# Mutating an antibody Fv against a DUF4325 domain-containing protein

The starting design was an antibody Fv that sat against the loops and a helix of a DUF4325 domain-containing protein from Pseudomonadota. All structures and binding effects described here were computed, and none was measured. Residues are numbered sequentially along each chain, not by an antibody numbering scheme.

Target sequence: MNSQQPKDKQLSVADDFSPFPAGRFHDDGEFNGTRFREDFLVPALQALEPAGHLIVTFEGVAGLGSSFLDEAFGGLVRVDGYSKERLDECLEISAGADHELDDFVELALRYIQRAAEG

Starting design: VH: EVQLLESGGGVVQPGGSLRLSCAASGFVFPLFNMNWVRQAPGRGLEWVSAINHDGSRTYYADSVKGRFTISRDNSKNTLYLQMNSLRAEDTAVYYCAKGRGYSEDGYIPADFKYWGQGTLVTVSS VL: DIVMTQSPLSLPVTPGEPASISCRSSQSLLASDGYNYLDWYLQKPGQSPQLLIYLAFVRASGVPDRFSGSGSGTDFTLKISRVEAEDVGVYYCMQSIDSTVTFGQGTRLEIK

This is the structural model for those sequences.
Amino acid sequence: MNSQQPKDKQLSVADDFSPFPAGRFHDDGEFNGTRFREDFLVPALQALEPAGHLIVTFEGVAGLGSSFLDEAFGGLVRVDGYSKERLDECLEISAGADHELDDFVELALRYIQRAAEG
Amino acid sequence: EVQLLESGGGVVQPGGSLRLSCAASGFVFPLFNMNWVRQAPGRGLEWVSAINHDGSRTYYADSVKGRFTISRDNSKNTLYLQMNSLRAEDTAVYYCAKGRGYSEDGYIPADFKYWGQGTLVTVSS
Amino acid sequence: DIVMTQSPLSLPVTPGEPASISCRSSQSLLASDGYNYLDWYLQKPGQSPQLLIYLAFVRASGVPDRFSGSGSGTDFTLKISRVEAEDVGVYYCMQSIDSTVTFGQGTRLEIK
Repeated sequence: MNSQQPKDKQLSVADDFSPFPAGRFHDDGEFNGTRFREDFLVPALQALEPAGHLIVTFEGVAGLGSSFLDEAFGGLVRVDGYSKERLDECLEISAGADHELDDFVELALRYIQRAAEG
Repeated sequence: EVQLLESGGGVVQPGGSLRLSCAASGFVFPLFNMNWVRQAPGRGLEWVSAINHDGSRTYYADSVKGRFTISRDNSKNTLYLQMNSLRAEDTAVYYCAKGRGYSEDGYIPADFKYWGQGTLVTVSS
Repeated sequence: DIVMTQSPLSLPVTPGEPASISCRSSQSLLASDGYNYLDWYLQKPGQSPQLLIYLAFVRASGVPDRFSGSGSGTDFTLKISRVEAEDVGVYYCMQSIDSTVTFGQGTRLEIK
């Protein structure tokens, strides 16, 4: 799969949003999962050109809580109505060079899958 | 890849005008504040101007207020700097810089992770 | 405007040795969210500036861990645990706590 194209858009959780994302809802702090989804993920997905990909990198974050990941990524399916099939076509989640973050990438993908199942 | 490409620099006489452009790609431009930073030859960095993600708020260093106008066209992914009444001290390399996304606290997040290569403006008589 | 003052302005260093650069602001950079809005940048010869540290202590992605930032309020420090030849350039601190942005005057790091 060709993952780097001129139509691709980059989004960095650490550098574009916060190196300390936490929580699920707005009452949990400014850099919560709902805000990341609503203000960054959904608008970025809507702005993609045909055949373009949104590449979301976790590189640089201090840590990623399960509530943040579930609300940000599982919420794409539960709240915003994206299908897993569409997300598989247009969304790439990356740990960059920081392989310690690979588990968070897997967890984010698992939350998308779980939301699609249920 | 995030890329910023400045253009529009050149040589102009004092009192003249120039318009700089910055073409952005590789990120969702309308989500981010954008900035101009300049560097006179052999000198340090000086912030010039910022514009928020939707263009509703603009900010200027005192040295350029009333003479420079920052703007953006989100449909073209382009940042602009209109420079009027140019002076010799405006001679510098002008950089386009990508800021961090919107903050509800009213701060203009800077954290310039991405910079263009710069475009040279020379104001000489 | 908030004045940013760096020390020293010129810093010759032997390769492999540590280096430290100080930055002082005329007003507190500590925001109500508990973070200090202080960045460090490196401009290598002939290049655009690059972000090293933001929020006083957070390394930007891709920046080697020999770089670290510390401090709070008005006094901040950038440390390089072991200077390498590629670290040569001019280092700038920068504040972005309010609607204007100001840089320090720069610290030139050289290999002696």

The target's acidic Asp15 and Asp16 formed salt bridges with heavy-chain Lys113 and Lys98, respectively. Heavy-chain CDR-H1 reached the target's strand at Lys9 and Gln10 and its helix at Phe40, Pro43 and Ala44. The light chain covered the target's Pro19 and Phe20 and hydrogen-bonded to Asp15. Each new design was made from, and compared with, the best so far, called the current lead.

## Design 1: heavy-chain F32R and S103R, light-chain F57G

This variant showed greatly reduced predicted binding. Heavy-chain Phe32 had rested against the target's Asp16, heavy-chain Ser103 had grazed Glu30, and light-chain Phe57 had covered Phe20. Arginine might seem suited to acidic neighbors, but two aromatic rings were removed along the way. The variant could not be placed reliably on the target, and the starting design remained the lead.

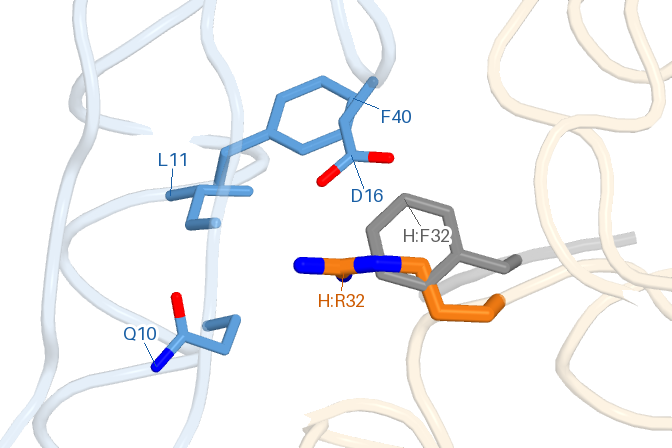
Heavy-chain F32R is laid onto the earlier pose near target Gln10, Leu11, Asp16 and Phe40, with the old side chain gray, the new one orange and target residues blue. Only one of the repeated predictions is pictured each time, with dashes for its possible hydrogen bonds; the text follows the consensus of the predictions, so the two can differ.

## Design 2: heavy-chain G26S and L31I, light-chain Y35L

Predicted binding after these mutations was much weaker, with no dependable pose. Heavy-chain Gly26 had shared a backbone hydrogen bond with the target's Gln10, heavy-chain Leu31 had touched Phe40 and Pro43, and light-chain Tyr35 had met Phe20. Even modest substitutions can change backbone preferences and packing, although no one mutation could be blamed here.

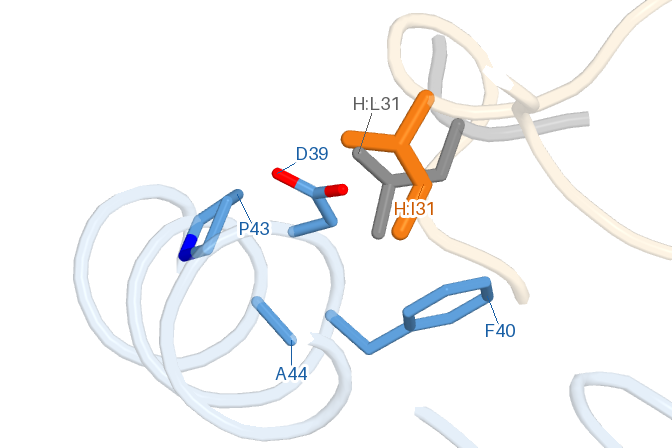
Heavy-chain L31I is shown with target Asp39, Phe40, Pro43 and Ala44.

## Design 3: heavy-chain D105S

For the binder carrying D105S, association was predicted to be favored over the current lead. Asp105, in CDR-H3, had placed its negative charge close to the target's Glu30. Serine made only light contact there, so the gain probably came from relieving repulsion. This design became the lead.

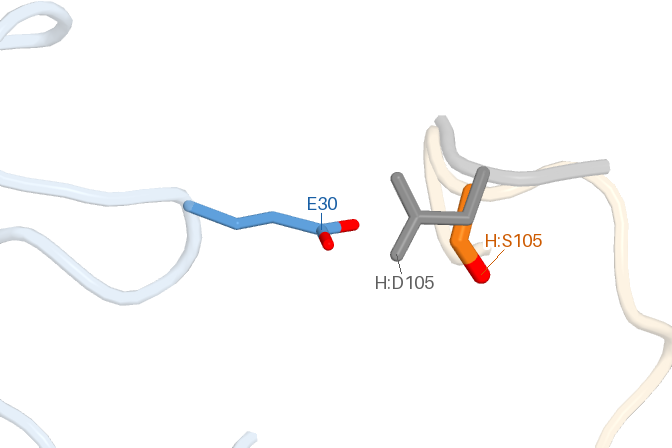
Heavy-chain D105S is shown with target Glu30.

## Design 4: heavy-chain P30F, D111R and F112Y

This variant showed improved predicted binding. None of the original residues had touched the target steadily. Phe30 now lay against Pro43 and Ala47 on the target's helix, a nonpolar surface suited to an aromatic ring. Arg111 hydrogen-bonded to the backbone of the target's Asp15 and replaced a negative charge with a positive one beside this acidic loop.

Tyr112 made no steady contact, and heavy-chain Arg100 lost its contact with Asp16. Both new interactions plausibly helped, but their shares could not be separated. All three mutations were carried forward.

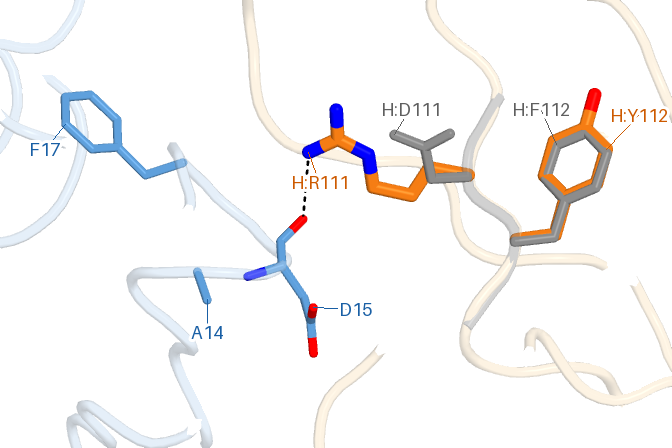
Heavy-chain D111R and F112Y are shown with target Ala14, Asp15 and Phe17.

## Design 5: heavy-chain F30P and Y112I, light-chain D98Q

Binding after these mutations was computed to be far weaker. Restoring heavy-chain Pro30 gave up the contact with the target's Pro43 and Ala47. The other two positions had no steady target contact before or after. Elsewhere, heavy-chain Val2 lost the target's Gln10, and light-chain Tyr54 lost its hydrogen bond to Asp15. The result was consistent with a useful role for Phe30, though the companion mutations may have contributed indirectly.

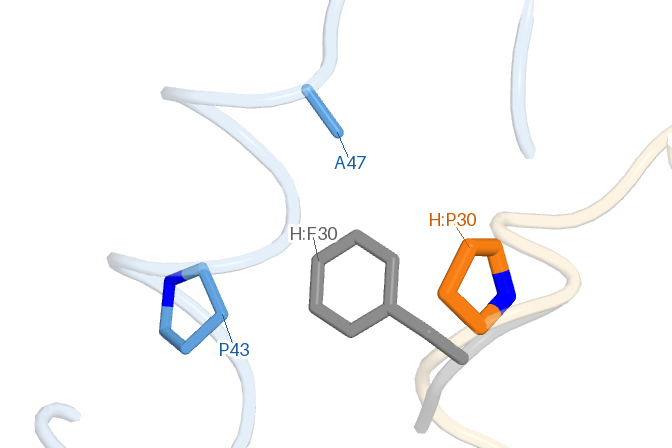
Heavy-chain F30P is shown with target Pro43 and Ala47.

## Design 6: heavy-chain L31N and Y102I, light-chain Y54G

Modelled association for this binder was strongly disfavored relative to the current lead, and its pose was uncertain. Heavy-chain Leu31 had offered a nonpolar partner to the target's Phe40 and Pro43, a role ill suited to asparagine. The backbone of heavy-chain Tyr102 had hydrogen-bonded to Arg35. Light-chain Tyr54 had hydrogen-bonded to Ala14 and Asp15 while touching Pro19, and glycine left no side chain for that work. Any of these changes could have mattered.

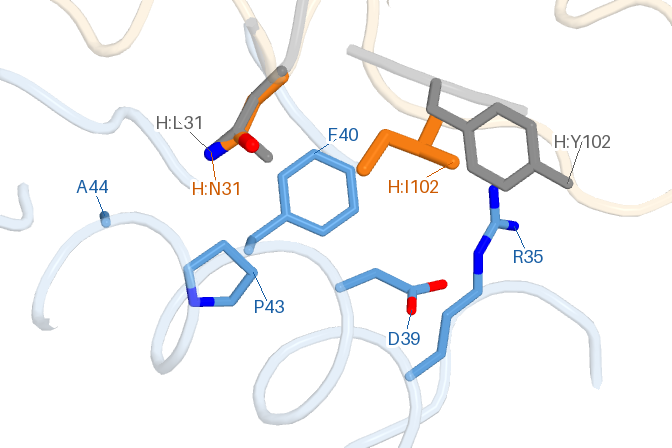
Heavy-chain L31N and Y102I are shown with target Arg35, Asp39, Phe40, Pro43 and Ala44.

## Design 7: heavy-chain F27N and L31F, light-chain F57M

This variant showed sharply reduced predicted binding and gave no trustworthy complex. Heavy-chain Phe27 had only brushed the target's Lys9 and Gln10, but its ring may have supported CDR-H1. Heavy-chain Leu31, beside Phe40 and Pro43, became bulkier, while light-chain Phe57 lost the ring that met Phe20. Keeping those two positions hydrophobic was not enough in this combination.

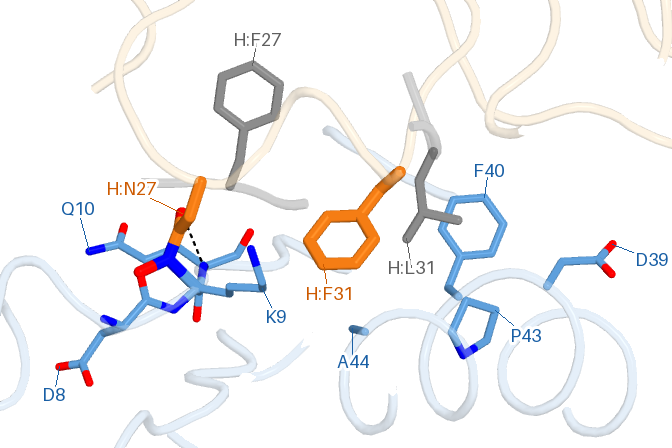
Heavy-chain L31F and F27N are shown with target Asp8, Lys9, Gln10, Asp39, Phe40, Pro43 and Ala44.

## Design 8: heavy-chain K113Y

Predicted binding after K113Y was much weaker. Lys113, in CDR-H3, had lain against the target's Asp15 and formed a salt bridge with it. The variant had no reliable pose. Because this mutation stood alone, it showed that the position mattered, probably because neutral tyrosine could not replace the charge pairing.

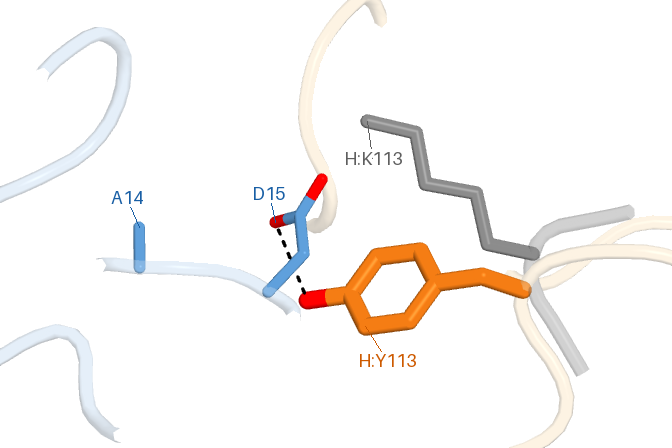
Heavy-chain K113Y is shown with target Ala14 and Asp15.

## Design 9: heavy-chain F32H and S103Q, light-chain A60G

For this binder, predicted association was on par with the current lead. Heavy-chain His32 kept a flat ring against the target's Asp16, as phenylalanine had. Heavy-chain Ser103 had by now hydrogen-bonded to Glu30, whereas glutamine only skimmed Glu30, Phe31 and Arg35. Light-chain Gly60, like alanine, grazed Asp15.

Heavy-chain Leu31 also lost the target's Pro43, and heavy-chain Tyr102 lost its bond to Arg35, suggesting some tolerance in these contacts. The lead was unchanged.

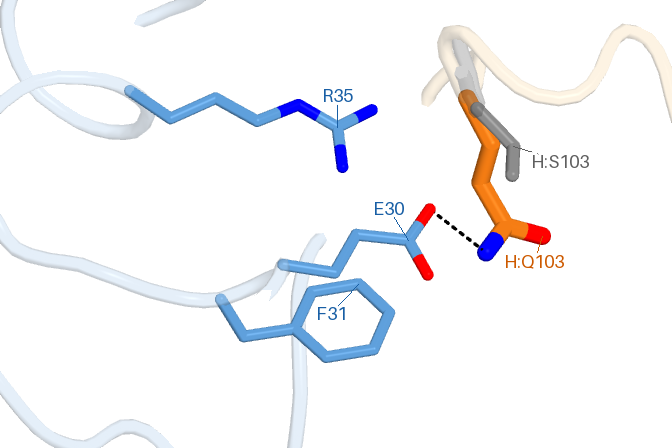
Heavy-chain S103Q is shown with target Glu30, Phe31 and Arg35.

## Design 10: heavy-chain V28E

The V28E variant showed greatly reduced predicted binding and could not be positioned with confidence. Val28, in CDR-H1, had nestled against the target's Lys9 and Ala44. A nearby lysine might appear to invite glutamate, but much of a lysine side chain is hydrocarbon. The site probably favored compact nonpolar packing over a longer, charged group.

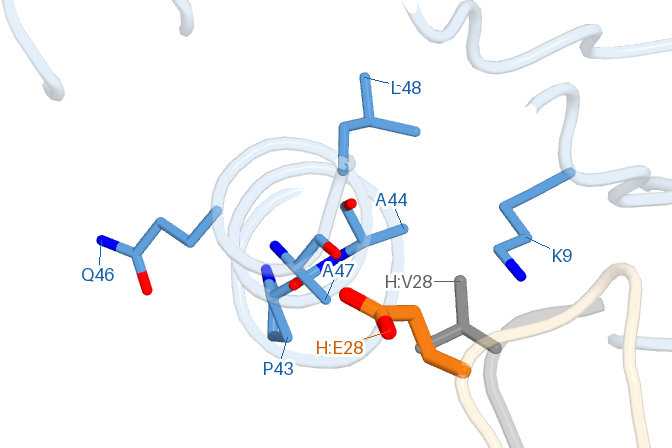
Heavy-chain V28E is laid onto the earlier pose near target Lys9, Pro43, Ala44, Gln46, Ala47 and Leu48.

## Design 11: heavy-chain R57S, light-chain Y37Q and V101A

Binding after these mutations was predicted to be stronger. The positions, in CDR-H2, CDR-L1 and CDR-L3 respectively, made no steady target contact before or after. Heavy-chain Arg100 regained the target's Asp16 and met Phe31, although it also approached the like-charged Arg35. Heavy-chain Leu31 lost Pro43, and heavy-chain Ser103 lost its hydrogen bond to Glu30.

The smaller side chains may have let CDR-H3 settle differently, but the contacts did not clearly explain the gain. This design became the lead.

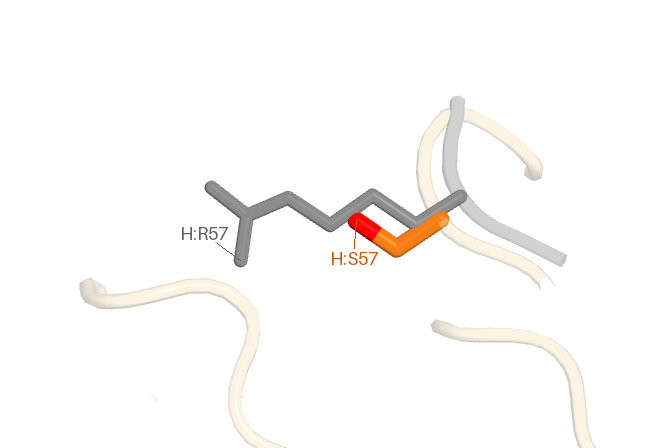
Heavy-chain R57S is shown, with no target residue close enough to be drawn.

## Design 12: heavy-chain V28I, R111K and K113N

Computed association for this binder was heavily disfavored relative to the current lead. Ile28 kept valine's contacts with the target's Lys9 and Ala44 and added Ala47. However, Lys111 scarcely reached Asp15, losing arginine's hydrogen bond, and Asn113 traded the Asp15 salt bridge for a hydrogen bond to Asp16.

Heavy-chain Arg100 also moved away from Asp16 and Arg35, and heavy-chain Tyr102 lost its bond to Arg35. A loosened hold on Asp15 was a likely cause, in agreement with K113Y.

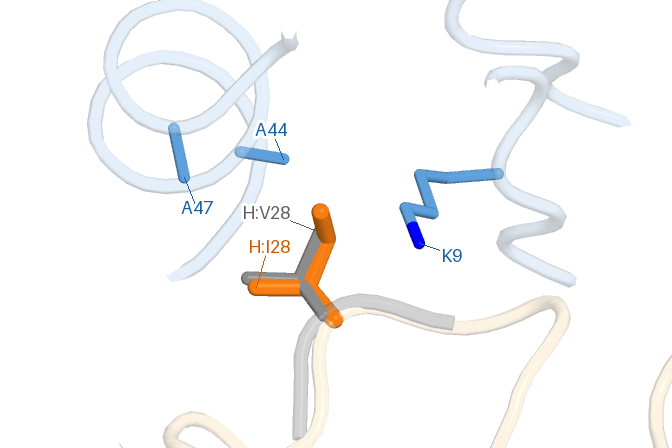
Heavy-chain V28I is shown with target Lys9, Ala44 and Ala47.

## Design 13: heavy-chain L31W, Y102N and E104L

This variant showed far poorer predicted binding, with no credible pose. Leu31 had touched the target's Phe40, while Tyr102 had lain against Asp39 and Phe40 and bonded to Arg35 through its backbone. Glu104 had sat near the like-charged Asp39. Any relief from removing that charge may have been outweighed by a bulky tryptophan and the loss of the tyrosine ring.

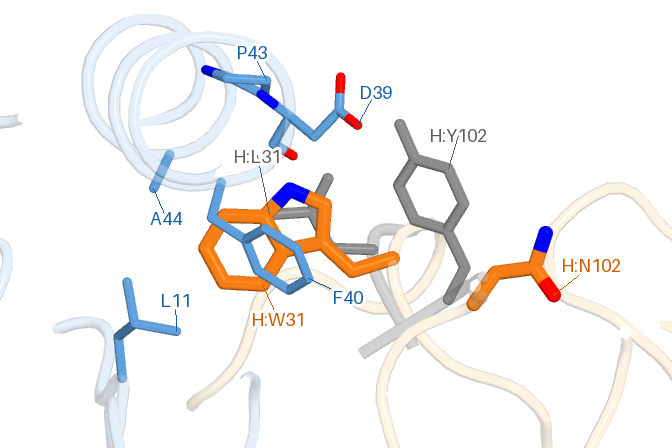
Heavy-chain L31W and Y102N are shown with target Leu11, Asp39, Phe40, Pro43 and Ala44.

## Design 14: light-chain Y54I

Predicted binding after Y54I was weaker. This framework tyrosine had hydrogen-bonded to the target's Ala14 backbone and to Asp15, besides touching Asp15 and Pro19. Isoleucine kept only Pro19, suggesting that the hydroxyl and its reach mattered.

Heavy-chain Arg111 also lost its bond to Asp15, and heavy-chain Phe30 lost Pro43. Heavy-chain Arg100 left Arg35 and bonded to the Phe17 backbone, and light-chain Leu55 gained Phe20, but these shifts did not compensate.

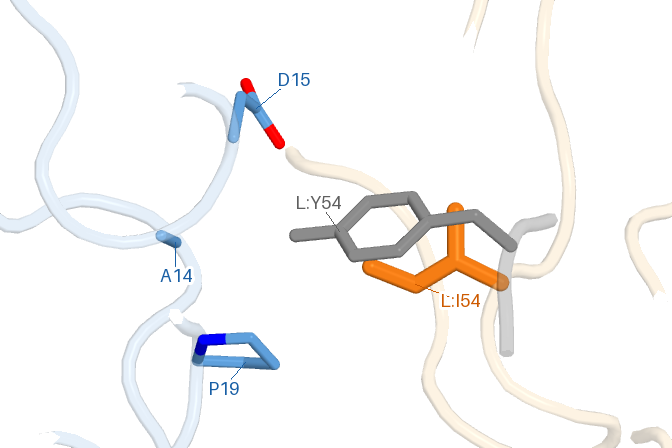
Light-chain Y54I is shown with target Ala14, Asp15 and Pro19.

## Design 15: heavy-chain V28E and F32Y, light-chain S61G

For this binder, predicted association was strongly disfavored relative to the current lead, and the pose was unresolved. Heavy-chain Phe32 had met the target's Asp16. Light-chain Ser61 had hydrogen-bonded to Asp15 and the Glu59 backbone, and glycine lacked its hydroxyl. Yet V28E, beside Lys9 and Ala44, had already been very damaging alone, so little could be inferred about its companions.

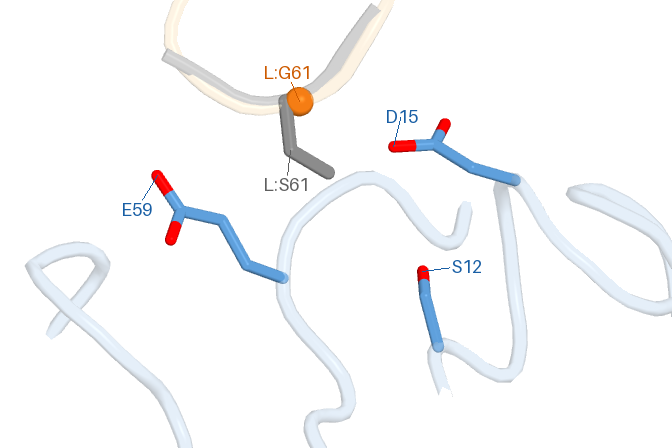
Light-chain S61G is laid onto the earlier pose near target Ser12, Asp15 and Glu59.

## The final design

Design 11 was the best overall, with a confidently modelled interface and far better predicted binding than the start. It carried heavy-chain P30F, R57S, D105S, D111R and F112Y, and light-chain Y37Q and V101A.

Final sequence: VH: EVQLLESGGGVVQPGGSLRLSCAASGFVFFLFNMNWVRQAPGRGLEWVSAINHDGSSTYYADSVKGRFTISRDNSKNTLYLQMNSLRAEDTAVYYCAKGRGYSESGYIPARYKYWGQGTLVTVSS VL: DIVMTQSPLSLPVTPGEPASISCRSSQSLLASDGYNQLDWYLQKPGQSPQLLIYLAFVRASGVPDRFSGSGSGTDFTLKISRVEAEDVGVYYCMQSIDSTATFGQGTRLEIK

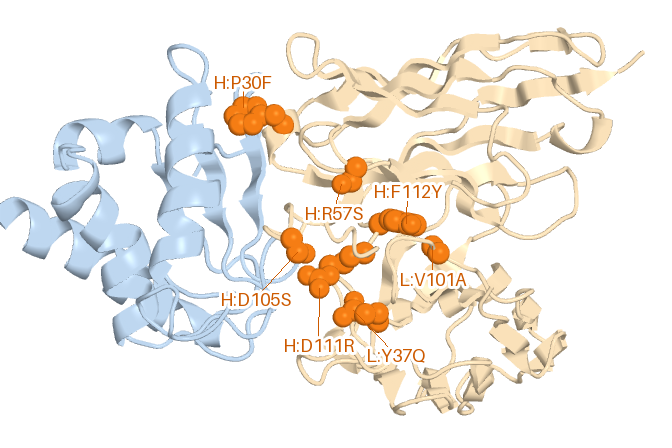
The whole final complex is shown with the target pale blue, the binder pale orange and side chains that differ from the start as orange spheres.

## What this target wants from a binder

The predictions favored positive charges and hydrogen-bond donors around the target's Asp15 and Asp16. Single mutations supported heavy-chain Lys113 and light-chain Tyr54, while heavy-chain Lys98 and Arg111 and light-chain Ser61 completed the modelled network.

Along the target's helix, they favored nonpolar packing from heavy-chain Val28, Phe30, Leu31 and Tyr102. Light-chain Tyr35, Leu55, Phe57 and Val58 provided similar cover for Pro19 and Phe20. Of these positions, only Val28 was changed alone, so the other preferences were less certain.

The predictions argued against an acid at heavy-chain position 105 near the target's Glu30, glutamate at heavy-chain position 28, and the loss of polar partners for Asp15.